Interviewer: The target is a bacterial VOC domain-containing protein, with this sequence: MKIKGIVWLGTRTDRFEQMTDFCRDLLGLSQRLLEPGFAVFDLPNGDVLEVFGPQQSVNAFMDHPVAGFLVDDIAAARCEMEAKGIEFIVPIHGDFDDYRWTHFRAPDGFVYELTYSTSHPAIAE

The binder is a nanobody, numbered sequentially rather than by an antibody scheme, and starts as: QVQLQESGGGLVQAGGSLRLSCAASGNTFSFRYMGWYRQAPGKEREFVAAIFWFGGTLYADSVKGRFTISRDNAKNTVYLQMNSLKPEDTAVYYCASRYNDYWGQGTQVTVSS

This is the structural model for those sequences.
Amino acid sequence: MKIKGIVWLGTRTDRFEQMTDFCRDLLGLSQRLLEPGFAVFDLPNGDVLEVFGPQQSVNAFMDHPVAGFLVDDIAAARCEMEAKGIEFIVPIHGDFDDYRWTHFRAPDGFVYELTYSTSHPAIAE
Amino acid sequence: QVQLQESGGGLVQAGGSLRLSCAASGNTFSFRYMGWYRQAPGKEREFVAAIFWFGGTLYADSVKGRFTISRDNAKNTVYLQMNSLKPEDTAVYYCASRYNDYWGQGTQVTVSS
Repeated sequence: MKIKGIVWLGTRTDRFEQMTDFCRDLLGLSQRLLEPGFAVFDLPNGDVLEVFGPQQSVNAFMDHPVAGFLVDDIAAARCEMEAKGIEFIVPIHGDFDDYRWTHFRAPDGFVYELTYSTSHPAIAE
Repeated sequence: QVQLQESGGGLVQAGGSLRLSCAASGNTFSFRYMGWYRQAPGKEREFVAAIFWFGGTLYADSVKGRFTISRDNAKNTVYLQMNSLKPEDTAVYYCASRYNDYWGQGTQVTVSS
């Protein structure tokens, strides 16, 4: 497998408005969307920061910030990591030619994301 | 090219129910985050409900407990079940993928007293 970078950060918080204000107003990140309980911010280099409210059942495991590693082949990377004993806690989500992600427990005990995105500059060339 | 087509709008009495559908057409149904939005005359378009690919949902406070969003990935279709409808729910309802900025043409919902 080939790691292309840490390109995603997700955080789930009951301080949703304070966190989205911080990202938009202090950090100056471009707000792609803001809705009750979900916000997406774009970084200049193509990386993404997502903020989830406490109502998000999809990411209920997120009691800490989660970093996402971009890989060149998510299925092959998962297979290689599983062969070395890494626990994956969800299936590979997403769609074939757009964006795929999954979550695993790293040796430090925390959950991280493995991701693939056709539009990220490190994949799109 | 992806197109979103809403259907199921109409006229309904207050307290009634209506089910909207949003059919996606195109190569694949690739939207990880799909939503319903509504716009009453003279008002800004507002968020109603959203659903992630694998089932997580969000609702505006004004519809929580009355509306249910769901999806059928095999049919590339997202649904909005609207119960206990009120006159203030009257609007054009749009299906959208805000993550990718695809929007449908809208379907009218009118709730009479």

What is the site like?

Designer: Target strands present hydrophobic L33, F38, V40 and W101 alongside charged R32, E35 and E50. Loops around Q55 and D95 border them. Every structure and binding effect here is computed, not measured.

Interviewer: The first trial changes the binder by T28D+T57P+Y59R. Better binder, worse binder, or equivalent?

Designer: Far worse, by prediction, with no reliable placement on the target. Binder T28 in CDR1 grazes target D95, so aspartate might be repelled. In CDR2, T57 skims target Q55 to S57 and Y59 makes no lasting contact. Proline could also strain that backbone.

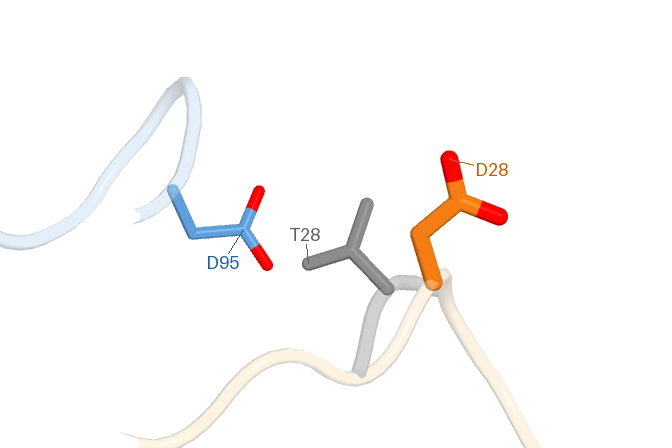
T28D near target D95, overlaid on the earlier pose, with the old side chain gray, the new orange and target residues blue. These views use one predicted model apiece and draw its polar contacts as dashes; some don't hold up in repeat predictions, and the text doesn't count them.

Interviewer: What does S30A do to the strength of the complex?

Designer: It is predicted to strengthen it. This CDR1 position loses its backbone hydrogen bond to target D95, while binder Y33 gains contact with target L33, and binder W53 with target G94. Alanine has no stable contact itself, so the benefit may come from the loops settling differently. S30A joins the running best.

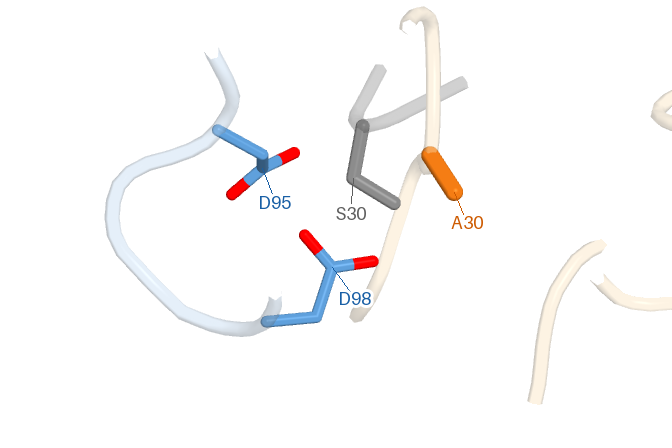
S30A beside target D95 and D98.

Interviewer: Would A30R+R32M+Y99S bind better or worse than the running best?

Designer: Much worse, the prediction says, and its position is uncertain. Binder R32 in CDR1 forms a salt bridge with target E50, and binder Y99 in CDR3 hydrogen-bonds to that glutamate while covering target F38 and V40. Methionine lacks the charge and serine the reach, which may leave E50 unpartnered. A30R also adds bulk where there was no contact.

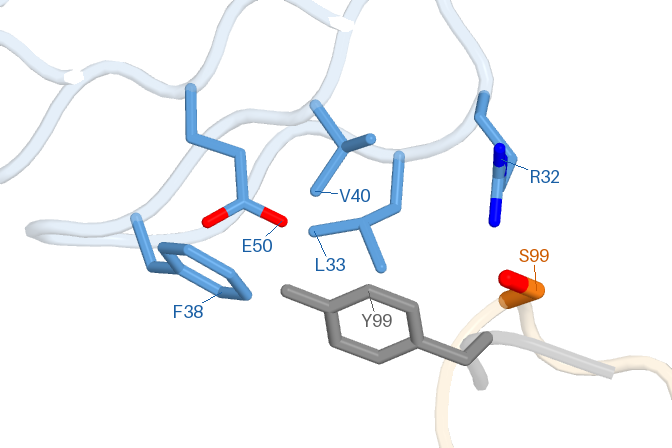
Y99S overlaid on the earlier pose, near target F38, V40 and E50.

Interviewer: Does binding get worse or better with A30S+Y33F+F52Y+L58Y?

Designer: Far worse, most likely; no convincing complex emerges. Besides undoing S30A, this removes the hydroxyl through which binder Y33 bonds to target E35. In CDR2, it adds a hydroxyl to F52, which nestles against hydrophobic target F38, F52 and V58, and enlarges L58 beside target G37 and Q55. Any of these could contribute.

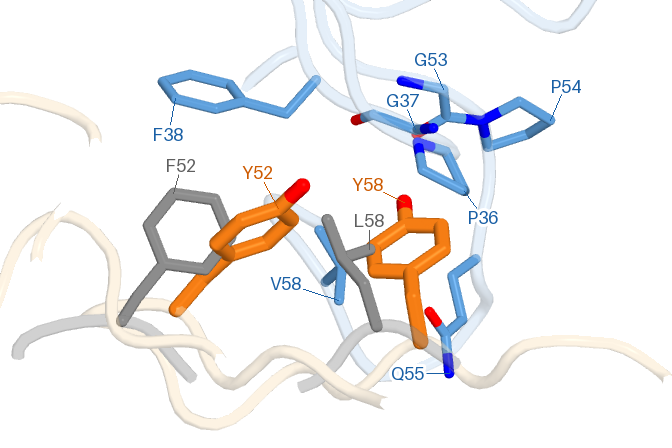
F52Y and L58Y among target G37, F38, Q55 and V58.

Interviewer: Does F54I+L58V+Y99T bind more tightly than the running best?

Designer: Yes, more tightly in the prediction. In CDR2, I54 keeps target V58 and H93 but loses W101, and binder V58 meets target P36 and Q55. Binder T99 trades the tyrosine's contacts for a backbone hydrogen bond to target R32. Meanwhile, binder N27 in CDR1 engages target D95, F96 and D97, perhaps because smaller side chains let the binder reseat. All three changes carry forward.

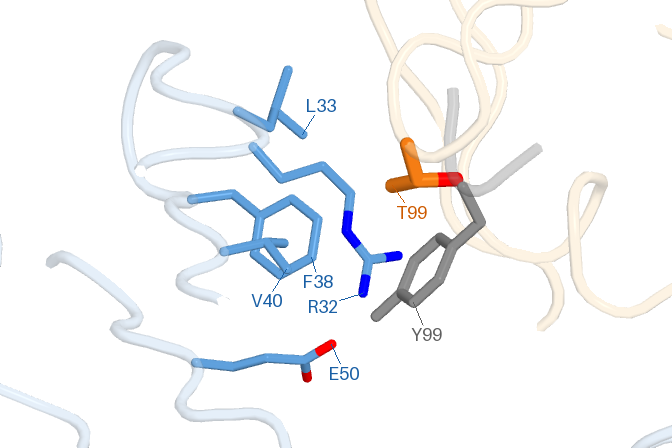
Y99T near target R32, F38, V40 and E50.

Interviewer: Might T99Y alone be expected to bind more poorly?

Designer: No, predicted binding is similar. Tyrosine keeps the backbone bond to target R32 and adds contact with target R32, L33 and V40, to no clear benefit. That suggests the previous gain owes more to the CDR2 pair than to threonine. The running best keeps T99.

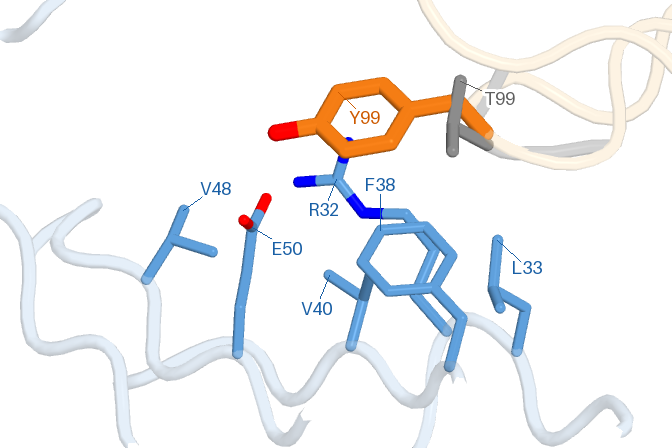
T99Y beside target R32, L33 and V40.

Interviewer: How do you rate N27M+F52T+V58N+T99D?

Designer: As a far worse binder, whose pose the prediction cannot settle. Methionine cannot reproduce binder N27's side-chain hydrogen bonds to the target's D95 to D97 loop. Binder F52 and V58 turn polar where they cover target F38 and P36, respectively, and D99 brings negative charge toward target E50. Each is a plausible cost.

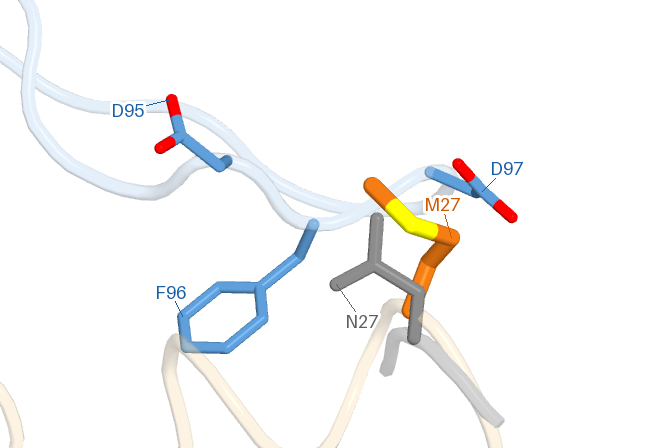
N27M overlaid on the earlier pose, by target D95, F96 and D97.

Interviewer: What happens to the complex with N27Y+T28N+R32I+T57S?

Designer: It is predicted to weaken sharply, leaving no dependable pose. Three polar CDR1 links are disturbed together: binder N27 to target D95 and D97, binder T28 to target D98, and binder R32 to target E50. This acidic surface probably suits the original hydrogen-bond donors. Binder T57 is only marginally in contact.

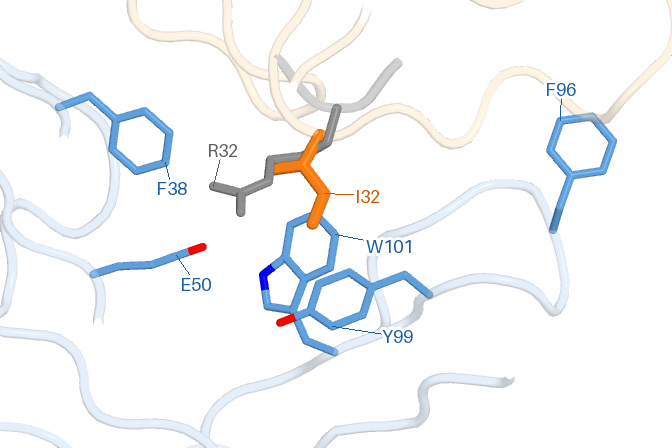
R32I near target E50, F96 and W101.

Interviewer: Would V58L+R98Y+T99Y bind better or worse?

Designer: The prediction is far worse. Binder R98 in CDR3 forms a salt bridge with target E35 and lies against L33; tyrosine merely brushes target R32 and S119. Binder L58 makes only glancing contacts, and N27 lets go of target D97, though binder Y99 bonds to target E50. Since T99Y alone is neutral, I suspect the lost salt bridge, but V58L could share the blame.

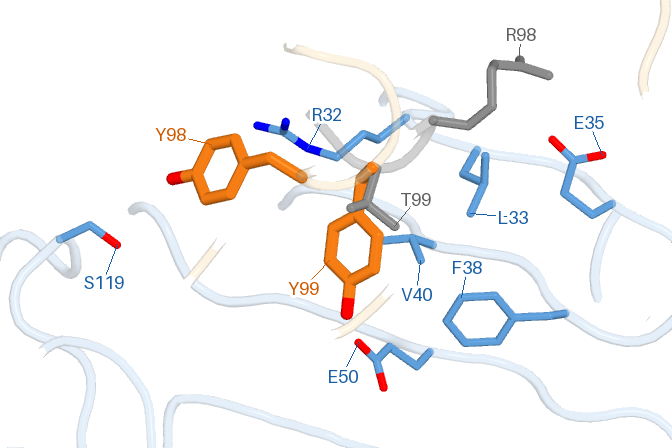
T99Y and R98Y near target R32, L33, E35 and E50.

Interviewer: Which way does binding go with N27R+F31M+V58L?

Designer: Worse, most likely. Binder R27 only grazes target D97, replacing asparagine's hydrogen bonds, and binder T28 loses target D98. Binder M31 in CDR1 gains contact with target F96, and L58 rests against target P36 and G37, apparently without compensating. A short amide may fit this acidic loop better than a long positive side chain.

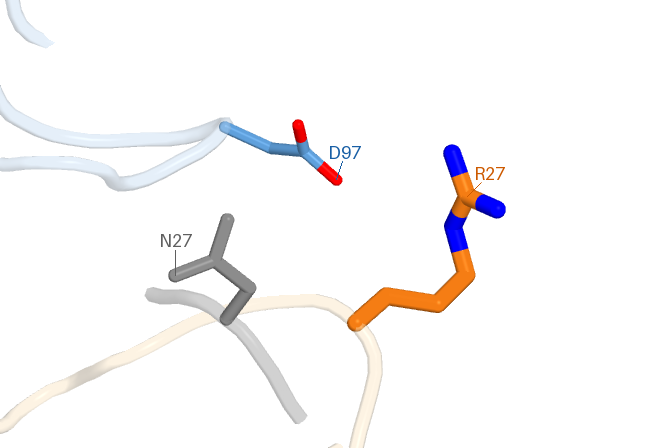
N27R beside target D97, with the old binder overlaid on the new pose.

Interviewer: Does F52V+I54K+V58F+T99I grip more tightly?

Designer: No, far less tightly by prediction, with no trustworthy arrangement. Valine shrinks binder F52's cover over target F38 and F52, lysine puts charge against target V58 and H93, and phenylalanine may crowd target P36 and Q55. CDR2's hydrophobic fit probably suffers. Isoleucine at binder 99 could still offer its backbone to target R32.

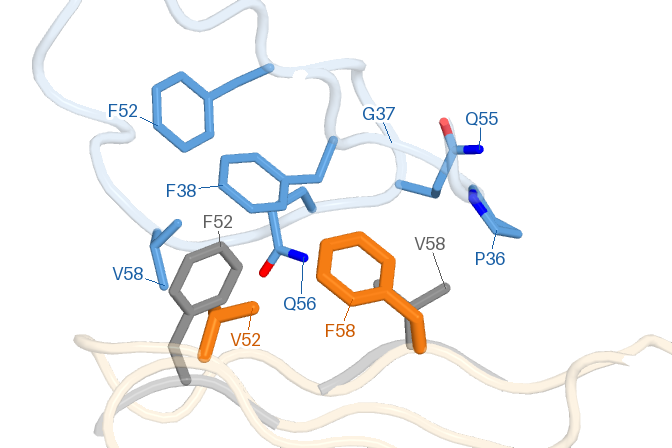
F52V and V58F overlaid on the earlier pose, near target P36, F38, F52 and Q55.

Interviewer: Might F31R+G56Y+T99I bind more poorly?

Designer: Yes, poorer binding is expected. Binder R31 gains a salt bridge with target D95, and Y56 in CDR2 leans on target S57 and V58. Binder I99 touches target F38 in place of the bond to target R32. Binder T28 now bonds to target D95, but N27 loses its bonds to D95 and D97. The new contacts seem not to repay those displaced.

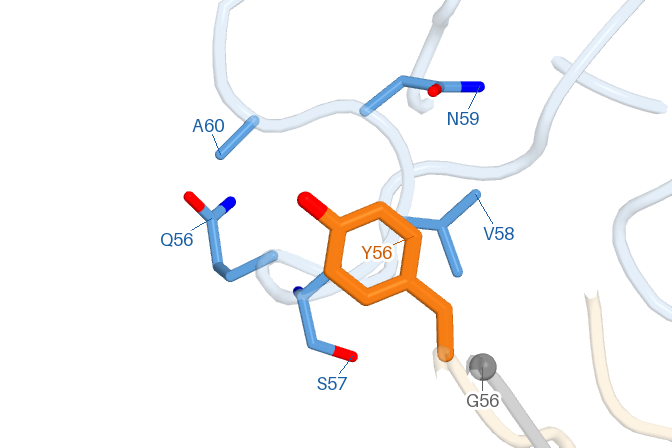
G56Y beside target S57 and V58.

Interviewer: Is F29V+Y33H+T99E better, worse or equivalent?

Designer: Far worse as modelled, and the binder finds no clear seat. Binder F29 in CDR1 lies among target F96, Y99 and W101, where valine offers less surface. Histidine may not reach target E35 as binder Y33 does, and E99 could repel target E50. Their effects cannot be separated.

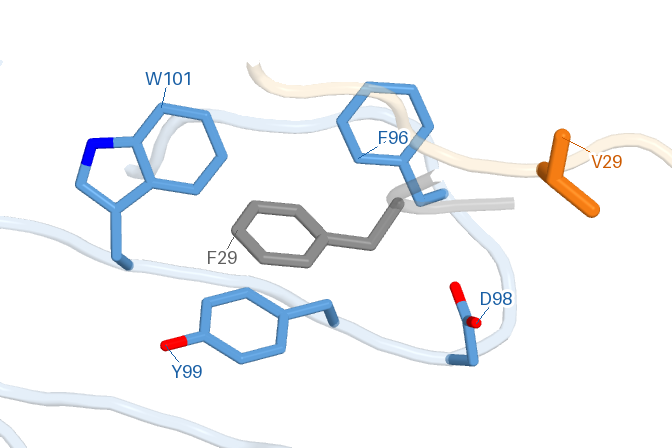
F29V overlaid on the earlier pose, among target F96, Y99 and W101.

Interviewer: What does F31Y+R32K+Y33L+V58I do to the complex?

Designer: It greatly weakens predicted binding, and the pose becomes doubtful. Leucine cannot make binder Y33's hydrogen bond to target E35. Lysine keeps binder R32's charge but lacks the flat guanidinium group, which may matter beside target E50 and F96. The other changes look milder, at binder 31 by target F96 and binder 58 by target P36.

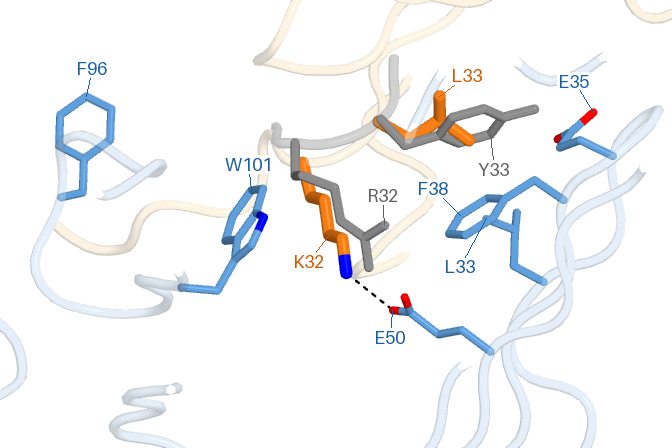
R32K and Y33L near target E35, F38, E50 and F96.

Interviewer: Would F29I+R32K+Y33E do better or worse than the running best?

Designer: Far worse, in a prediction that yields no credible pose. Glutamate at binder 33 would face target E35, swapping a hydrogen bond for likely repulsion. Lysine again replaces the arginine paired with target E50, and isoleucine removes binder F29's ring from the target's aromatic cluster.

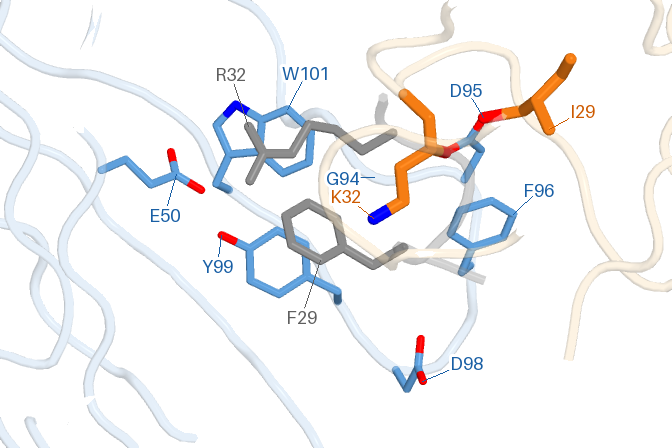
R32K and F29I near target E50, F96, Y99 and W101.

Interviewer: Does binding get worse or better with F29G+F31Y+T99Y+Y102R?

Designer: Better, most likely. Binder G29 keeps the backbone bond to target D98, so the ring there is dispensable. Binder Y99 retains its bond to target R32, covers F38 and V40, and hydrogen-bonds to E50. Binder R32 gives up its E50 salt bridge and gains contact with target Y99. Binder Y31 only skims target F96, and R102 in CDR3 stays clear. T99Y alone is neutral, so the contacts don't fully explain the gain. All four carry forward.

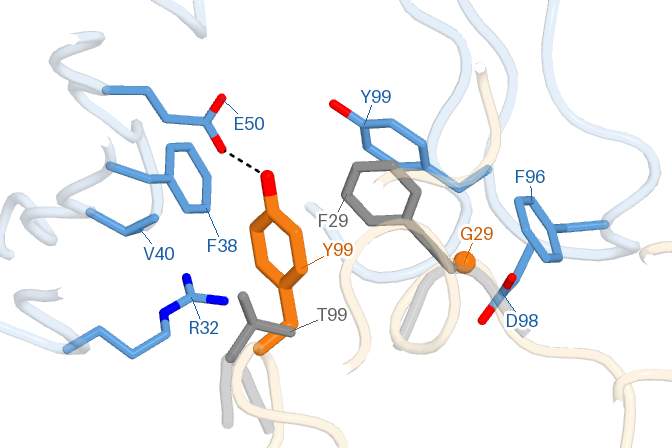
T99Y and F29G near target F38, V40, E50 and D98.

Interviewer: Does R32Y+Y33M+F52Y+G56S bind more tightly?

Designer: No, far less tightly in the prediction, and the binder shifts. Binder Y52 hydrogen-bonds to target E35 and Q56, S56 to target S57, and the backbones of Y32 and M33 to target G94 and D95. But binder 33 abandons target L33, E35 and F38, binder 32 leaves target Y99 and W101, and binder N27 and T28 lose their bonds to target D95 and D98. The new bonds apparently cannot replace that fit.

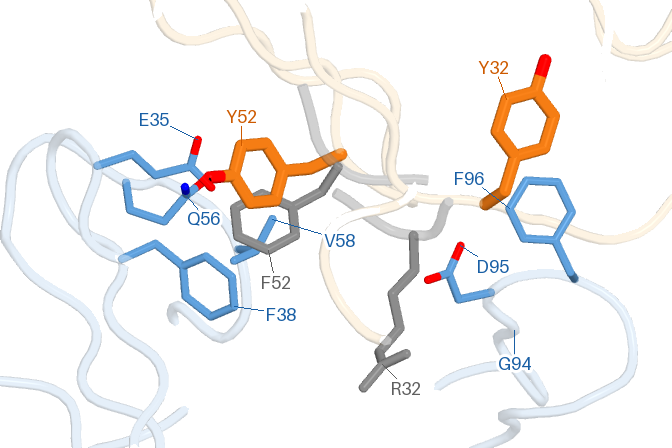
F52Y and R32Y near target E35, Q56, G94 and F96.

Interviewer: Which design comes out best overall?

Designer: The one carrying F29G+S30A+F31Y+F54I+L58V+Y102R, with position 99 back to tyrosine. It has a confidently modelled interface and is predicted to bind far better than the start: QVQLQESGGGLVQAGGSLRLSCAASGNTGAYRYMGWYRQAPGKEREFVAAIFWIGGTVYADSVKGRFTISRDNAKNTVYLQMNSLKPEDTAVYYCASRYNDRWGQGTQVTVSS

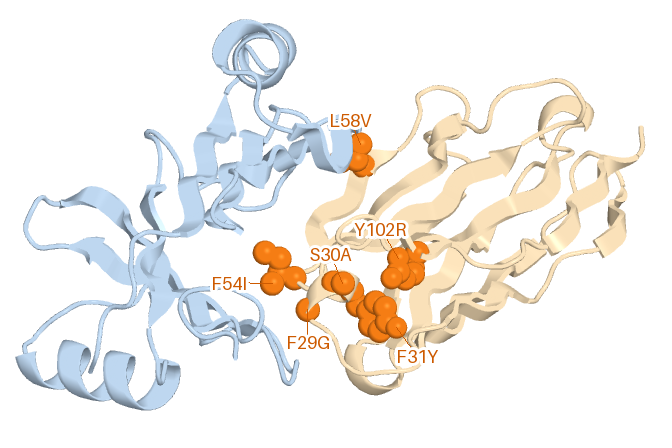
The whole final complex, target pale blue and binder pale orange, with side chains that differ from the start as orange spheres.

Interviewer: So what does this target want from a binder?

Designer: The predictions favor hydrogen-bond donors for its acidic residues and well-fitted hydrophobic side chains between them. Target E35 is held by binder Y33, framework Y37 and positively charged R98. The target's D95 to D98 loop suits short, polar N27 and T28, plus the backbone at binder 29. Binder R32 lies against target F96, Y99 and W101, while binder 99 accepts threonine or tyrosine.

In CDR2, they favor aromatic F52 over target F38 and F52, W53 by target H93, and compact hydrophobic residues at binder 54 and 58. Small residues serve at binder 29 and 30.

They discourage acidic side chains facing target carboxylates, polar replacements in CDR2's hydrophobic contacts, and new contacts that displace N27. Every variant replacing binder N27, R32, Y33, F52 or R98 fares worse, though always alongside other changes, so the need for each remains an inference.